# Antibody Fv variants against an Actinomycetes carrier domain-containing protein

Target, carrier domain-containing protein from Actinomycetes: MSELTDTTASPVPSVPQEPAKDLVVEYLLAKRPELGTIDPDYDLIDNRVLDSLGFVNFLYVLEEQTGREIALEEVSPEDFRTLRRIRARFFDGE

Starting Fv, with heavy (H:) and light (L:) chains each numbered sequentially: VH: QVQLQESGPGLVKPSQTLSLTCSFSGFLLDKDLAGIGWIRQPSGKGLEWLAYIDFLGIKQYNPSLKSRLTISKDTSKNQVSLKITSVTAADTAVYFCARAIEGYYDYWGQGTLVTVSS VL: DIQMTQSTSSLSASVGDRVTITCRASQRIDGRLAWYQQKPGKAVKLLIYYASNLQSGVPSRFSGSGSGTDYTLTISSLQQEDFATYFCQQFNQDGSTFGQGTKLEIK

Modelled complex:
Amino acid sequence: MSELTDTTASPVPSVPQEPAKDLVVEYLLAKRPELGTIDPDYDLIDNRVLDSLGFVNFLYVLEEQTGREIALEEVSPEDFRTLRRIRARFFDGE
Amino acid sequence: QVQLQESGPGLVKPSQTLSLTCSFSGFLLDKDLAGIGWIRQPSGKGLEWLAYIDFLGIKQYNPSLKSRLTISKDTSKNQVSLKITSVTAADTAVYFCARAIEGYYDYWGQGTLVTVSS
Amino acid sequence: DIQMTQSTSSLSASVGDRVTITCRASQRIDGRLAWYQQKPGKAVKLLIYYASNLQSGVPSRFSGSGSGTDYTLTISSLQQEDFATYFCQQFNQDGSTFGQGTKLEIK
Repeated sequence: MSELTDTTASPVPSVPQEPAKDLVVEYLLAKRPELGTIDPDYDLIDNRVLDSLGFVNFLYVLEEQTGREIALEEVSPEDFRTLRRIRARFFDGE
Repeated sequence: QVQLQESGPGLVKPSQTLSLTCSFSGFLLDKDLAGIGWIRQPSGKGLEWLAYIDFLGIKQYNPSLKSRLTISKDTSKNQVSLKITSVTAADTAVYFCARAIEGYYDYWGQGTLVTVSS
Repeated sequence: DIQMTQSTSSLSASVGDRVTITCRASQRIDGRLAWYQQKPGKAVKLLIYYASNLQSGVPSRFSGSGSGTDYTLTISSLQQEDFATYFCQQFNQDGSTFGQGTKLEIK
């Protein structure tokens, strides 16, 4: 049985973005390993994955991942509520 | 300059609700990643932690008092409120509010005395 | 709920003495511990956070140490202004508790 799987799918853009670790996801799963994965819309604040205890460590991880210093005067607590919001706010190079 | 000031009724009758307000200045909860906690001290006794609310809106309560406590914040007024229902003489104390950083308290108000007396 | 025990309620010392105040947690607290100083008529003052970090503006004669369940506050050379009551505090995601306090009195 010949297969048409990956030999026809060129490595053009289907190649995963940088296979480097997602430090933010690793940090969050280290706090809550029972989650296994984190849905992009999972509420990190209501589920106490993020709280004020150790929040500075989370910011440090986020700065390391993005290569940017976070300007706290330009962000709000809602920017951190979900992975989708965090990625939109900080990962897009803005 | 960080400042916190407690305000409360001074005297409360048993079974009533005690309402306290912490007014603060020199910082913002969400910009300084801060919280506000309430701690009380009966005359001649130690410090008793009551409640906490942070910039994320997460609340914590002393479990032995949880059913009687409600903490809330008004970010636009730089105020945090604490209510204690069904007070008794055991609630007579000096009440402090304090700024929390990650759960420890780096600035404290001077405290306000509340006496529960029939 | 985590209990914090300061086994010594009162301690007498002289200016210049080295003083150690102890605090024990009922379970491991991973260094999430702070030390406070309280004097009558004054605001409560943070001395040490995360067990061993000295708060800005606190004299270097104060130091904190410990791990697991056992923590200490040390004053290396006691000064007149150090006579006060000292409290430890643990903090975690569920809340906080204070020790009962240790009153440091002039001998």

All structures and outcomes here are computed predictions, and none has been measured.

## Mutant 1: H:Lys31Trp

H:Lys31Trp, in CDR-H1, is predicted to bind far worse than the starting design. The lysine lies against target Glu73 and hydrogen-bonds to the backbone of target Val75. With tryptophan, the Fv has no reliable placement on the target, so there are no new contacts to read. A rigid indole may be too bulky for this spot. The start remains the running best.

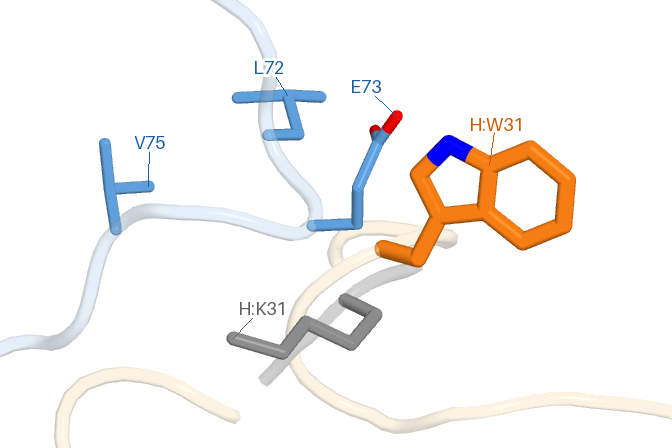
H:Lys31Trp near target Leu72, Glu73 and Val75, with the old side chain in gray, the new one in orange and target residues in blue. Dashes in these pictures mark polar contacts in a single prediction; the text counts only contacts that most of the models share.

## Mutant 2: H:Ile58Leu

In CDR-H2, H:Ile58Leu is predicted to bind worse and is dropped. The isoleucine rests on target loop residues Ile45, Arg48 and Asp51, whereas the leucine version gives an uncertain complex. The two side chains are equal in size and similarly hydrophobic, which suggests that the position of the branch matters here.

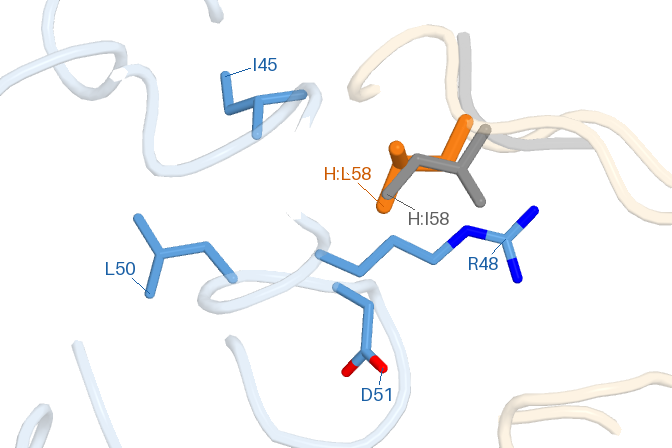
H:Ile58Leu beside target Ile45, Arg48, Leu50 and Asp51.

## Mutant 3: H:Gly103Leu

With H:Gly103Leu in CDR-H3, the Fv is predicted to bind better. Glycine has no side chain and makes no consistent contact, while leucine reaches target Leu53. That residue already touches L:Arg32 and L:Phe91 in the starting design, so the gain plausibly comes from burying a hydrophobic side chain more completely. This mutant becomes the running best.

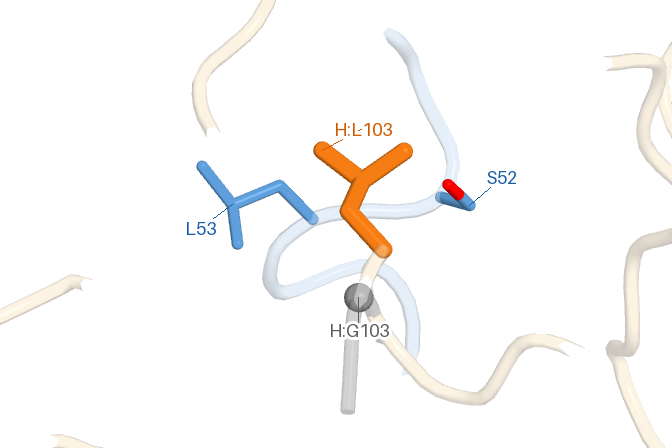
H:Gly103Leu with target Ser52 and Leu53.

## Mutant 4: H:Leu33Phe

The CDR-H1 replacement H:Leu33Phe is predicted to bind worse than the running best. Leucine sits against the target's helical residues Phe55 and Leu72. Phenylalanine keeps both and adds target Leu59, but H:Leu56 loses its contact with target Phe55. The ring seems to gain its reach at the expense of neighboring packing, so H:Leu33 stays.

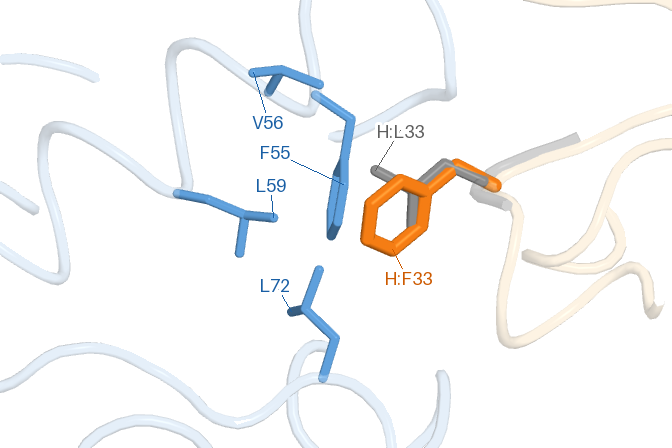
H:Leu33Phe among target Phe55, Val56, Leu59 and Leu72.

## Mutant 5: H:Lys31Ile

H:Lys31Ile is predicted to bind better. In the running best, the lysine leans on target Glu73 and hydrogen-bonds to the backbone of target Leu72, Glu73 and Val75. Isoleucine gives up those bonds and settles against target Leu72 and Glu73.

A lysine pays for its hydrogen bonds by shedding water and losing flexibility, so compact nonpolar packing may be the better trade. The tryptophan result suggests that hydrophobicity alone is not enough. H:Ile31 joins H:Leu103 in the running best.

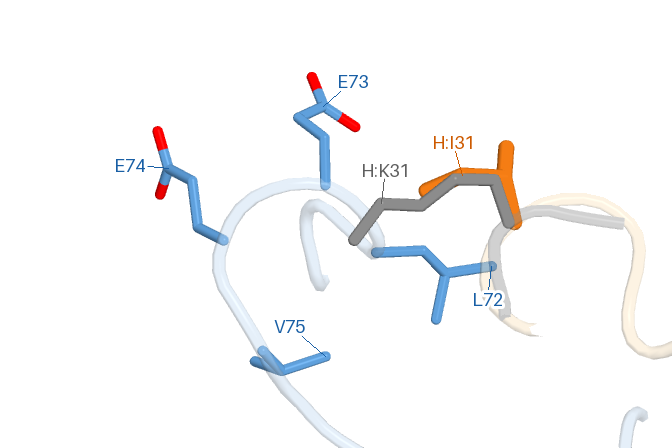
H:Lys31Ile along target Leu72, Glu73, Glu74 and Val75.

## Mutant 6: L:Asp94Arg

The charge reversal L:Asp94Arg, in CDR-L3, is predicted to bind much worse. The aspartate has no persistent partner on the target. Arginine forms a salt bridge with target Glu63 and a hydrogen bond to the backbone of target Ile70, but with the Fv docked differently. These bonds belong to another arrangement and cannot be read as additions to the existing interface. L:Asp94 is kept.

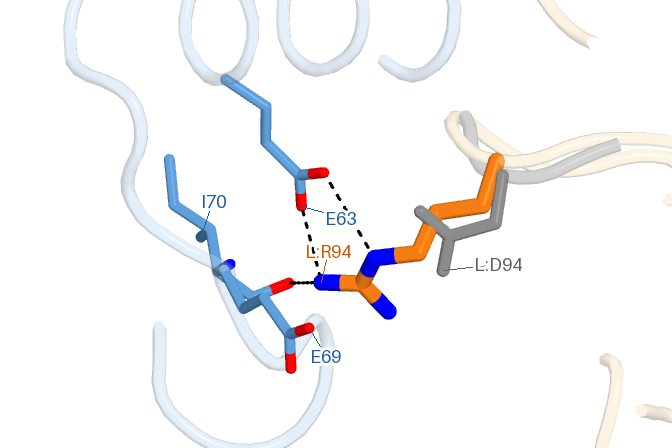
L:Asp94Arg near target Glu63, Glu69 and Ile70, with the old binder superimposed on the new pose.

## Mutant 7: H:Ile58Trp

An Fv carrying H:Ile58Trp is predicted to bind far worse. Isoleucine's packing against target Ile45, Arg48 and Asp51 gives way to a complex too uncertain to interpret. Since both an isomer and a much larger aromatic lose ground, this patch of loop appears to suit isoleucine's particular shape. The running best is unchanged.

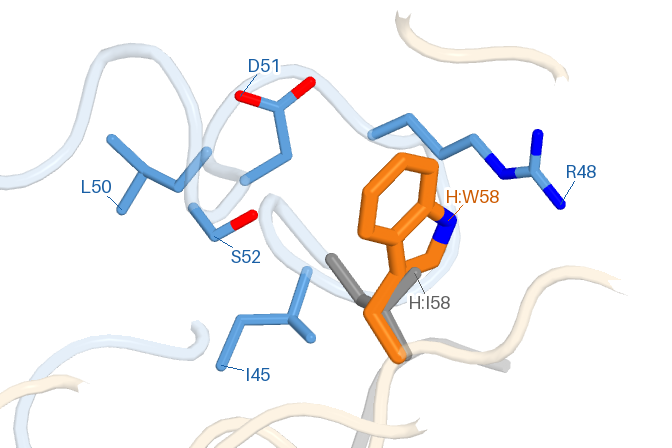
H:Ile58Trp beside target Ile45, Arg48, Leu50, Asp51 and Ser52.

## Mutant 8: H:Asp54Tyr

H:Asp54Tyr, in CDR-H2, is predicted to bind much worse and is set aside. The aspartate touches target Ser52 and hydrogen-bonds to it, a natural pairing of carboxylate and hydroxyl. No dependable binding mode emerges for tyrosine. It can hydrogen-bond too, but its polar group sits at the far end of a ring that may not fit here.

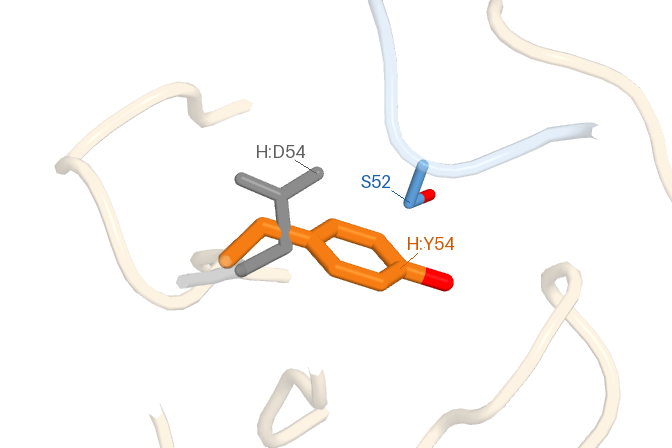
H:Asp54Tyr and target Ser52, with the mutant overlaid on the earlier design's pose.

## Mutant 9: H:Phe55Leu

Predicted binding is far worse with H:Phe55Leu. This CDR-H2 phenylalanine lies against target Ser52 and the target's own Phe55, and without it the docking is unresolved. Leucine is still hydrophobic, so the likely loss is the broad, flat surface that a ring offers another aromatic. H:Phe55 stays.

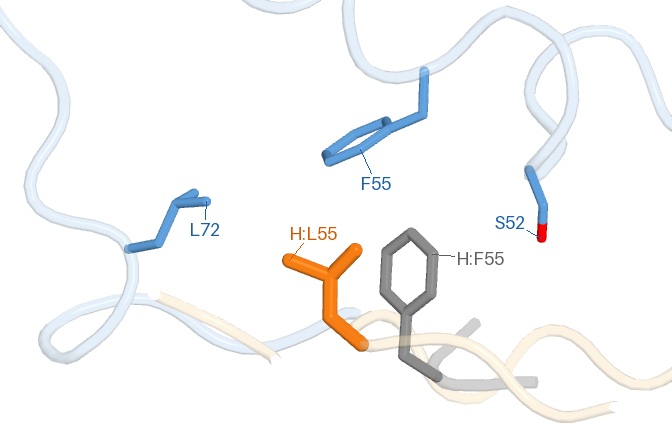
H:Phe55Leu with target Ser52, Phe55 and Leu72.

## Mutant 10: H:Leu33Phe

Made this time with H:Ile31 present, H:Leu33Phe is predicted to bind far worse. Leucine still contacts target Phe55 and Leu72, but the phenylalanine version now cannot be placed with any certainty. The contacts do not explain why the penalty is larger, though both backgrounds argue against a ring here. The replacement is again discarded.

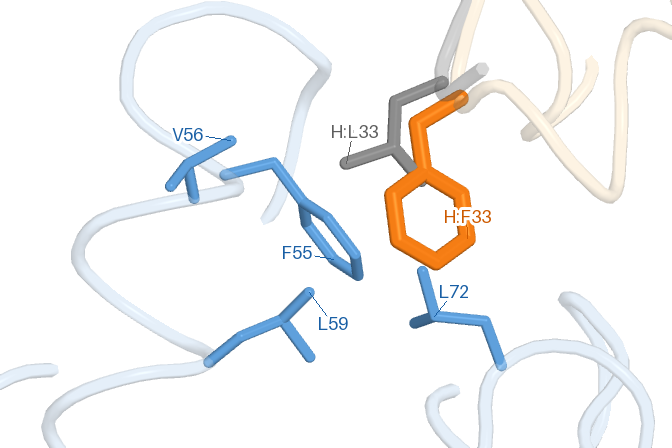
H:Leu33Phe near target Phe55, Val56, Leu59 and Leu72.

## Mutant 11: H:Leu33Val

H:Leu33Val, which shortens the same side chain, is predicted to bind much worse. Valine keeps leucine's contact with target Phe55 but no longer reaches target Leu72. Together with the phenylalanine results, this suggests that the position must span both residues without disturbing its neighbors. Leucine is retained.

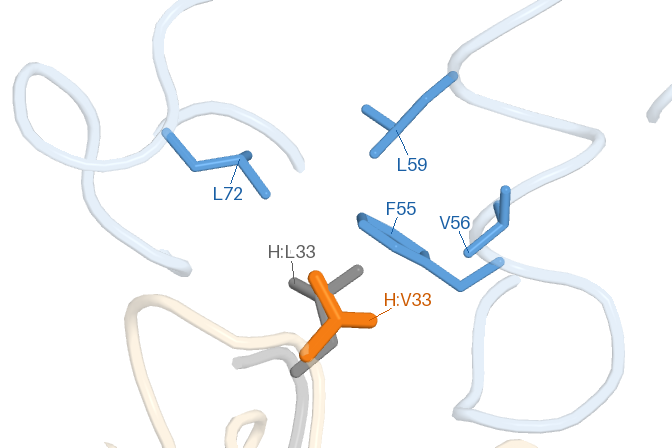
H:Leu33Val among target Phe55, Val56, Leu59 and Leu72.

## Mutant 12: H:Leu56Val

With H:Leu56Val in CDR-H2, the Fv is predicted to bind far worse. Leucine nestles among target Ile45, Asp51, Phe55 and Pro77, where distant parts of the target sequence meet. The valine mutant yields no trustworthy complex, perhaps because the shorter side chain cannot fill that junction. It is not carried forward.

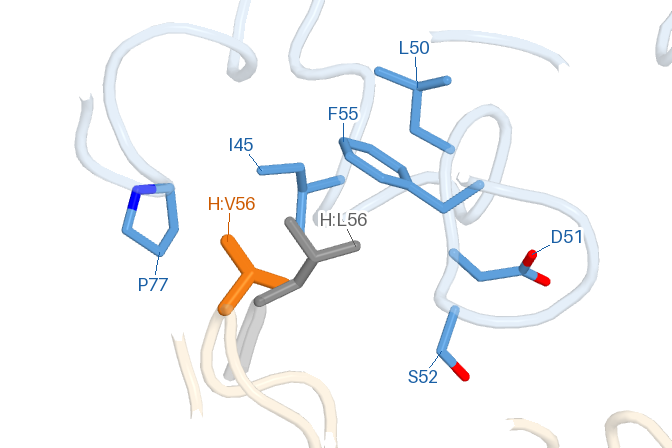
H:Leu56Val overlaid on the earlier design's pose, near target Ile45, Asp51, Phe55 and Pro77.

## Mutant 13: H:Asp54Gln

H:Asp54Gln is predicted to bind much worse. Aspartate sits against target Ser52 and hydrogen-bonds to it, while glutamine leaves the Fv's position in doubt. Glutamine is polar, but like tyrosine it is longer and uncharged. Size, charge or an effect on loop shape could each be responsible, and these mutants do not separate them. H:Asp54 remains.

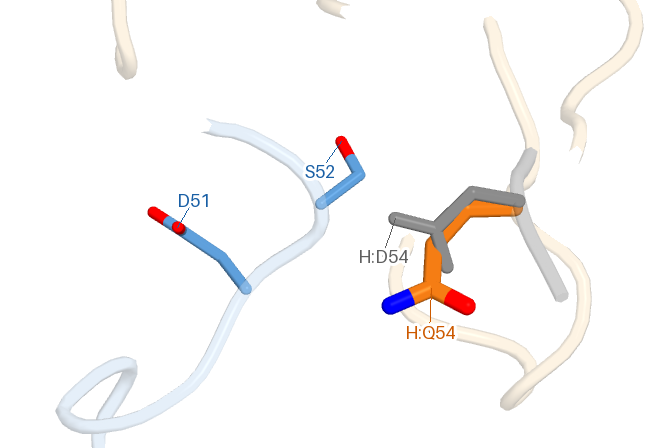
H:Asp54Gln with target Asp51 and Ser52, the mutant superimposed on the earlier design's pose.

## Mutant 14: H:Leu56Gln

The polar replacement H:Leu56Gln is predicted to bind far worse, leaving the running best as it is. Apart from target Asp51, leucine's partners are nonpolar: target Ile45, Phe55 and Pro77. Glutamine gives no clear bound structure, and its amide would probably be costly to bury among them. Read alongside valine, this points to a need for both reach and hydrophobicity.

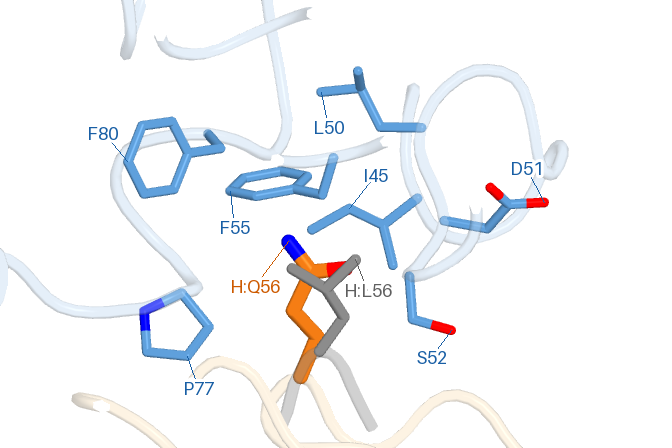
H:Leu56Gln placed on the earlier design's pose, near target Ile45, Asp51, Phe55, Pro77 and Phe80.

## Mutant 15: H:Asp30Trp

In CDR-H1, H:Asp30Trp is predicted to bind far better. The aspartate touches only target Pro77. Tryptophan spreads across target Phe55, Leu72, Val75, Ser76, Pro77 and Phe80, and hydrogen-bonds to the backbone of target Leu72 and Val75. This largely nonpolar surface probably suits an indole much more than a small carboxylate.

Elsewhere, H:Leu56 loses contact with target Pro77, and H:Asp54 loses its hydrogen bond to target Ser52. That bond therefore looks dispensable here, and its loss alone may not explain the earlier H:Asp54 results. H:Trp30 joins H:Ile31 and H:Leu103 in the running best.

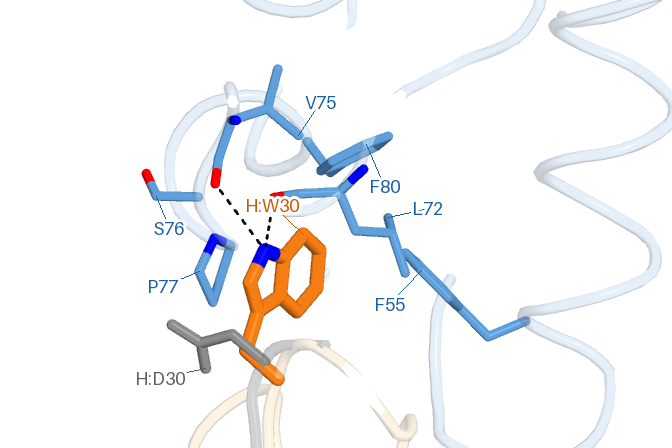
H:Asp30Trp with target Phe55, Leu72, Val75, Ser76, Pro77 and Phe80.

## Mutant 16: L:Tyr50Trp

L:Tyr50Trp, in CDR-L2, is predicted to bind about as well as the running best. Tyrosine only grazes target Leu53, and tryptophan makes fuller contact with it. H:Leu103 already covers part of that residue, so there may be little left to gain. The replacement is not kept.

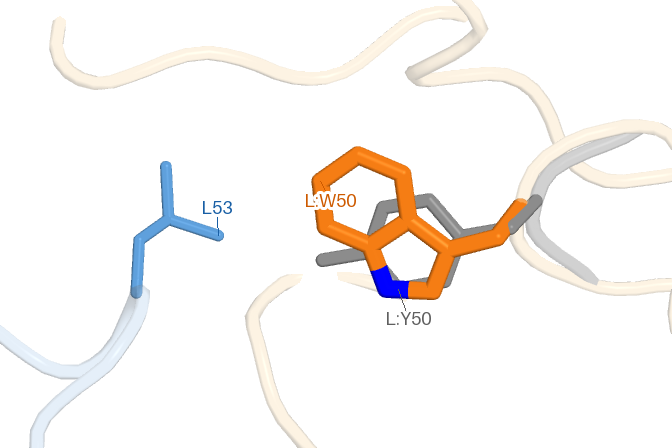
L:Tyr50Trp beside target Leu53.

## H:Asp30Trp + H:Lys31Ile + H:Gly103Leu

The best design overall is mutant 15, which carries H:Asp30Trp + H:Lys31Ile + H:Gly103Leu. It is predicted to bind far better than the start, and its interface is modelled with confidence.

Its sequence: VH: QVQLQESGPGLVKPSQTLSLTCSFSGFLLWIDLAGIGWIRQPSGKGLEWLAYIDFLGIKQYNPSLKSRLTISKDTSKNQVSLKITSVTAADTAVYFCARAIELYYDYWGQGTLVTVSS VL: DIQMTQSTSSLSASVGDRVTITCRASQRIDGRLAWYQQKPGKAVKLLIYYASNLQSGVPSRFSGSGSGTDYTLTISSLQQEDFATYFCQQFNQDGSTFGQGTKLEIK

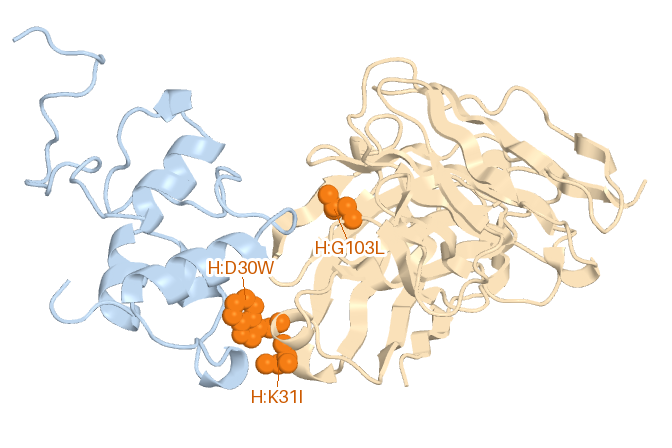
The whole final complex, with the target in pale blue, the binder in pale orange and the side chains that differ from the start as orange spheres.

## What this target wants from a binder

The predictions favor a mostly hydrophobic interface carried by the heavy chain. In CDR-H1, that means a large aromatic at H:30 for the surface around target Phe55, Leu72, Pro77 and Phe80, a compact nonpolar residue at H:31 against target Leu72 and Glu73, and leucine at H:33 to span target Phe55 and Leu72. In CDR-H3, leucine at H:103 covers target Leu53.

In CDR-H2, they favor a ring at H:55 against target Ser52 and Phe55, leucine at H:56 among target Ile45, Asp51 and Phe55, and isoleucine at H:58 against target Ile45, Arg48 and Asp51. H:Tyr52, which no mutant tests, supplies a hydrogen bond to target Ser52. Aspartate is the preferred residue of those tried at H:54, although it has no steady target contact in the final complex.

The predictions disfavor tryptophan at H:31 or H:58, a larger or smaller residue at H:33, longer neutral residues at H:54, a shorter or polar one at H:56, and arginine at L:94. Even conservative moves to leucine at H:55 or H:58 cost predicted binding. The modelled gains come from well-sized nonpolar side chains next to nonpolar target surface, while extra contacts alone are no guarantee of improvement.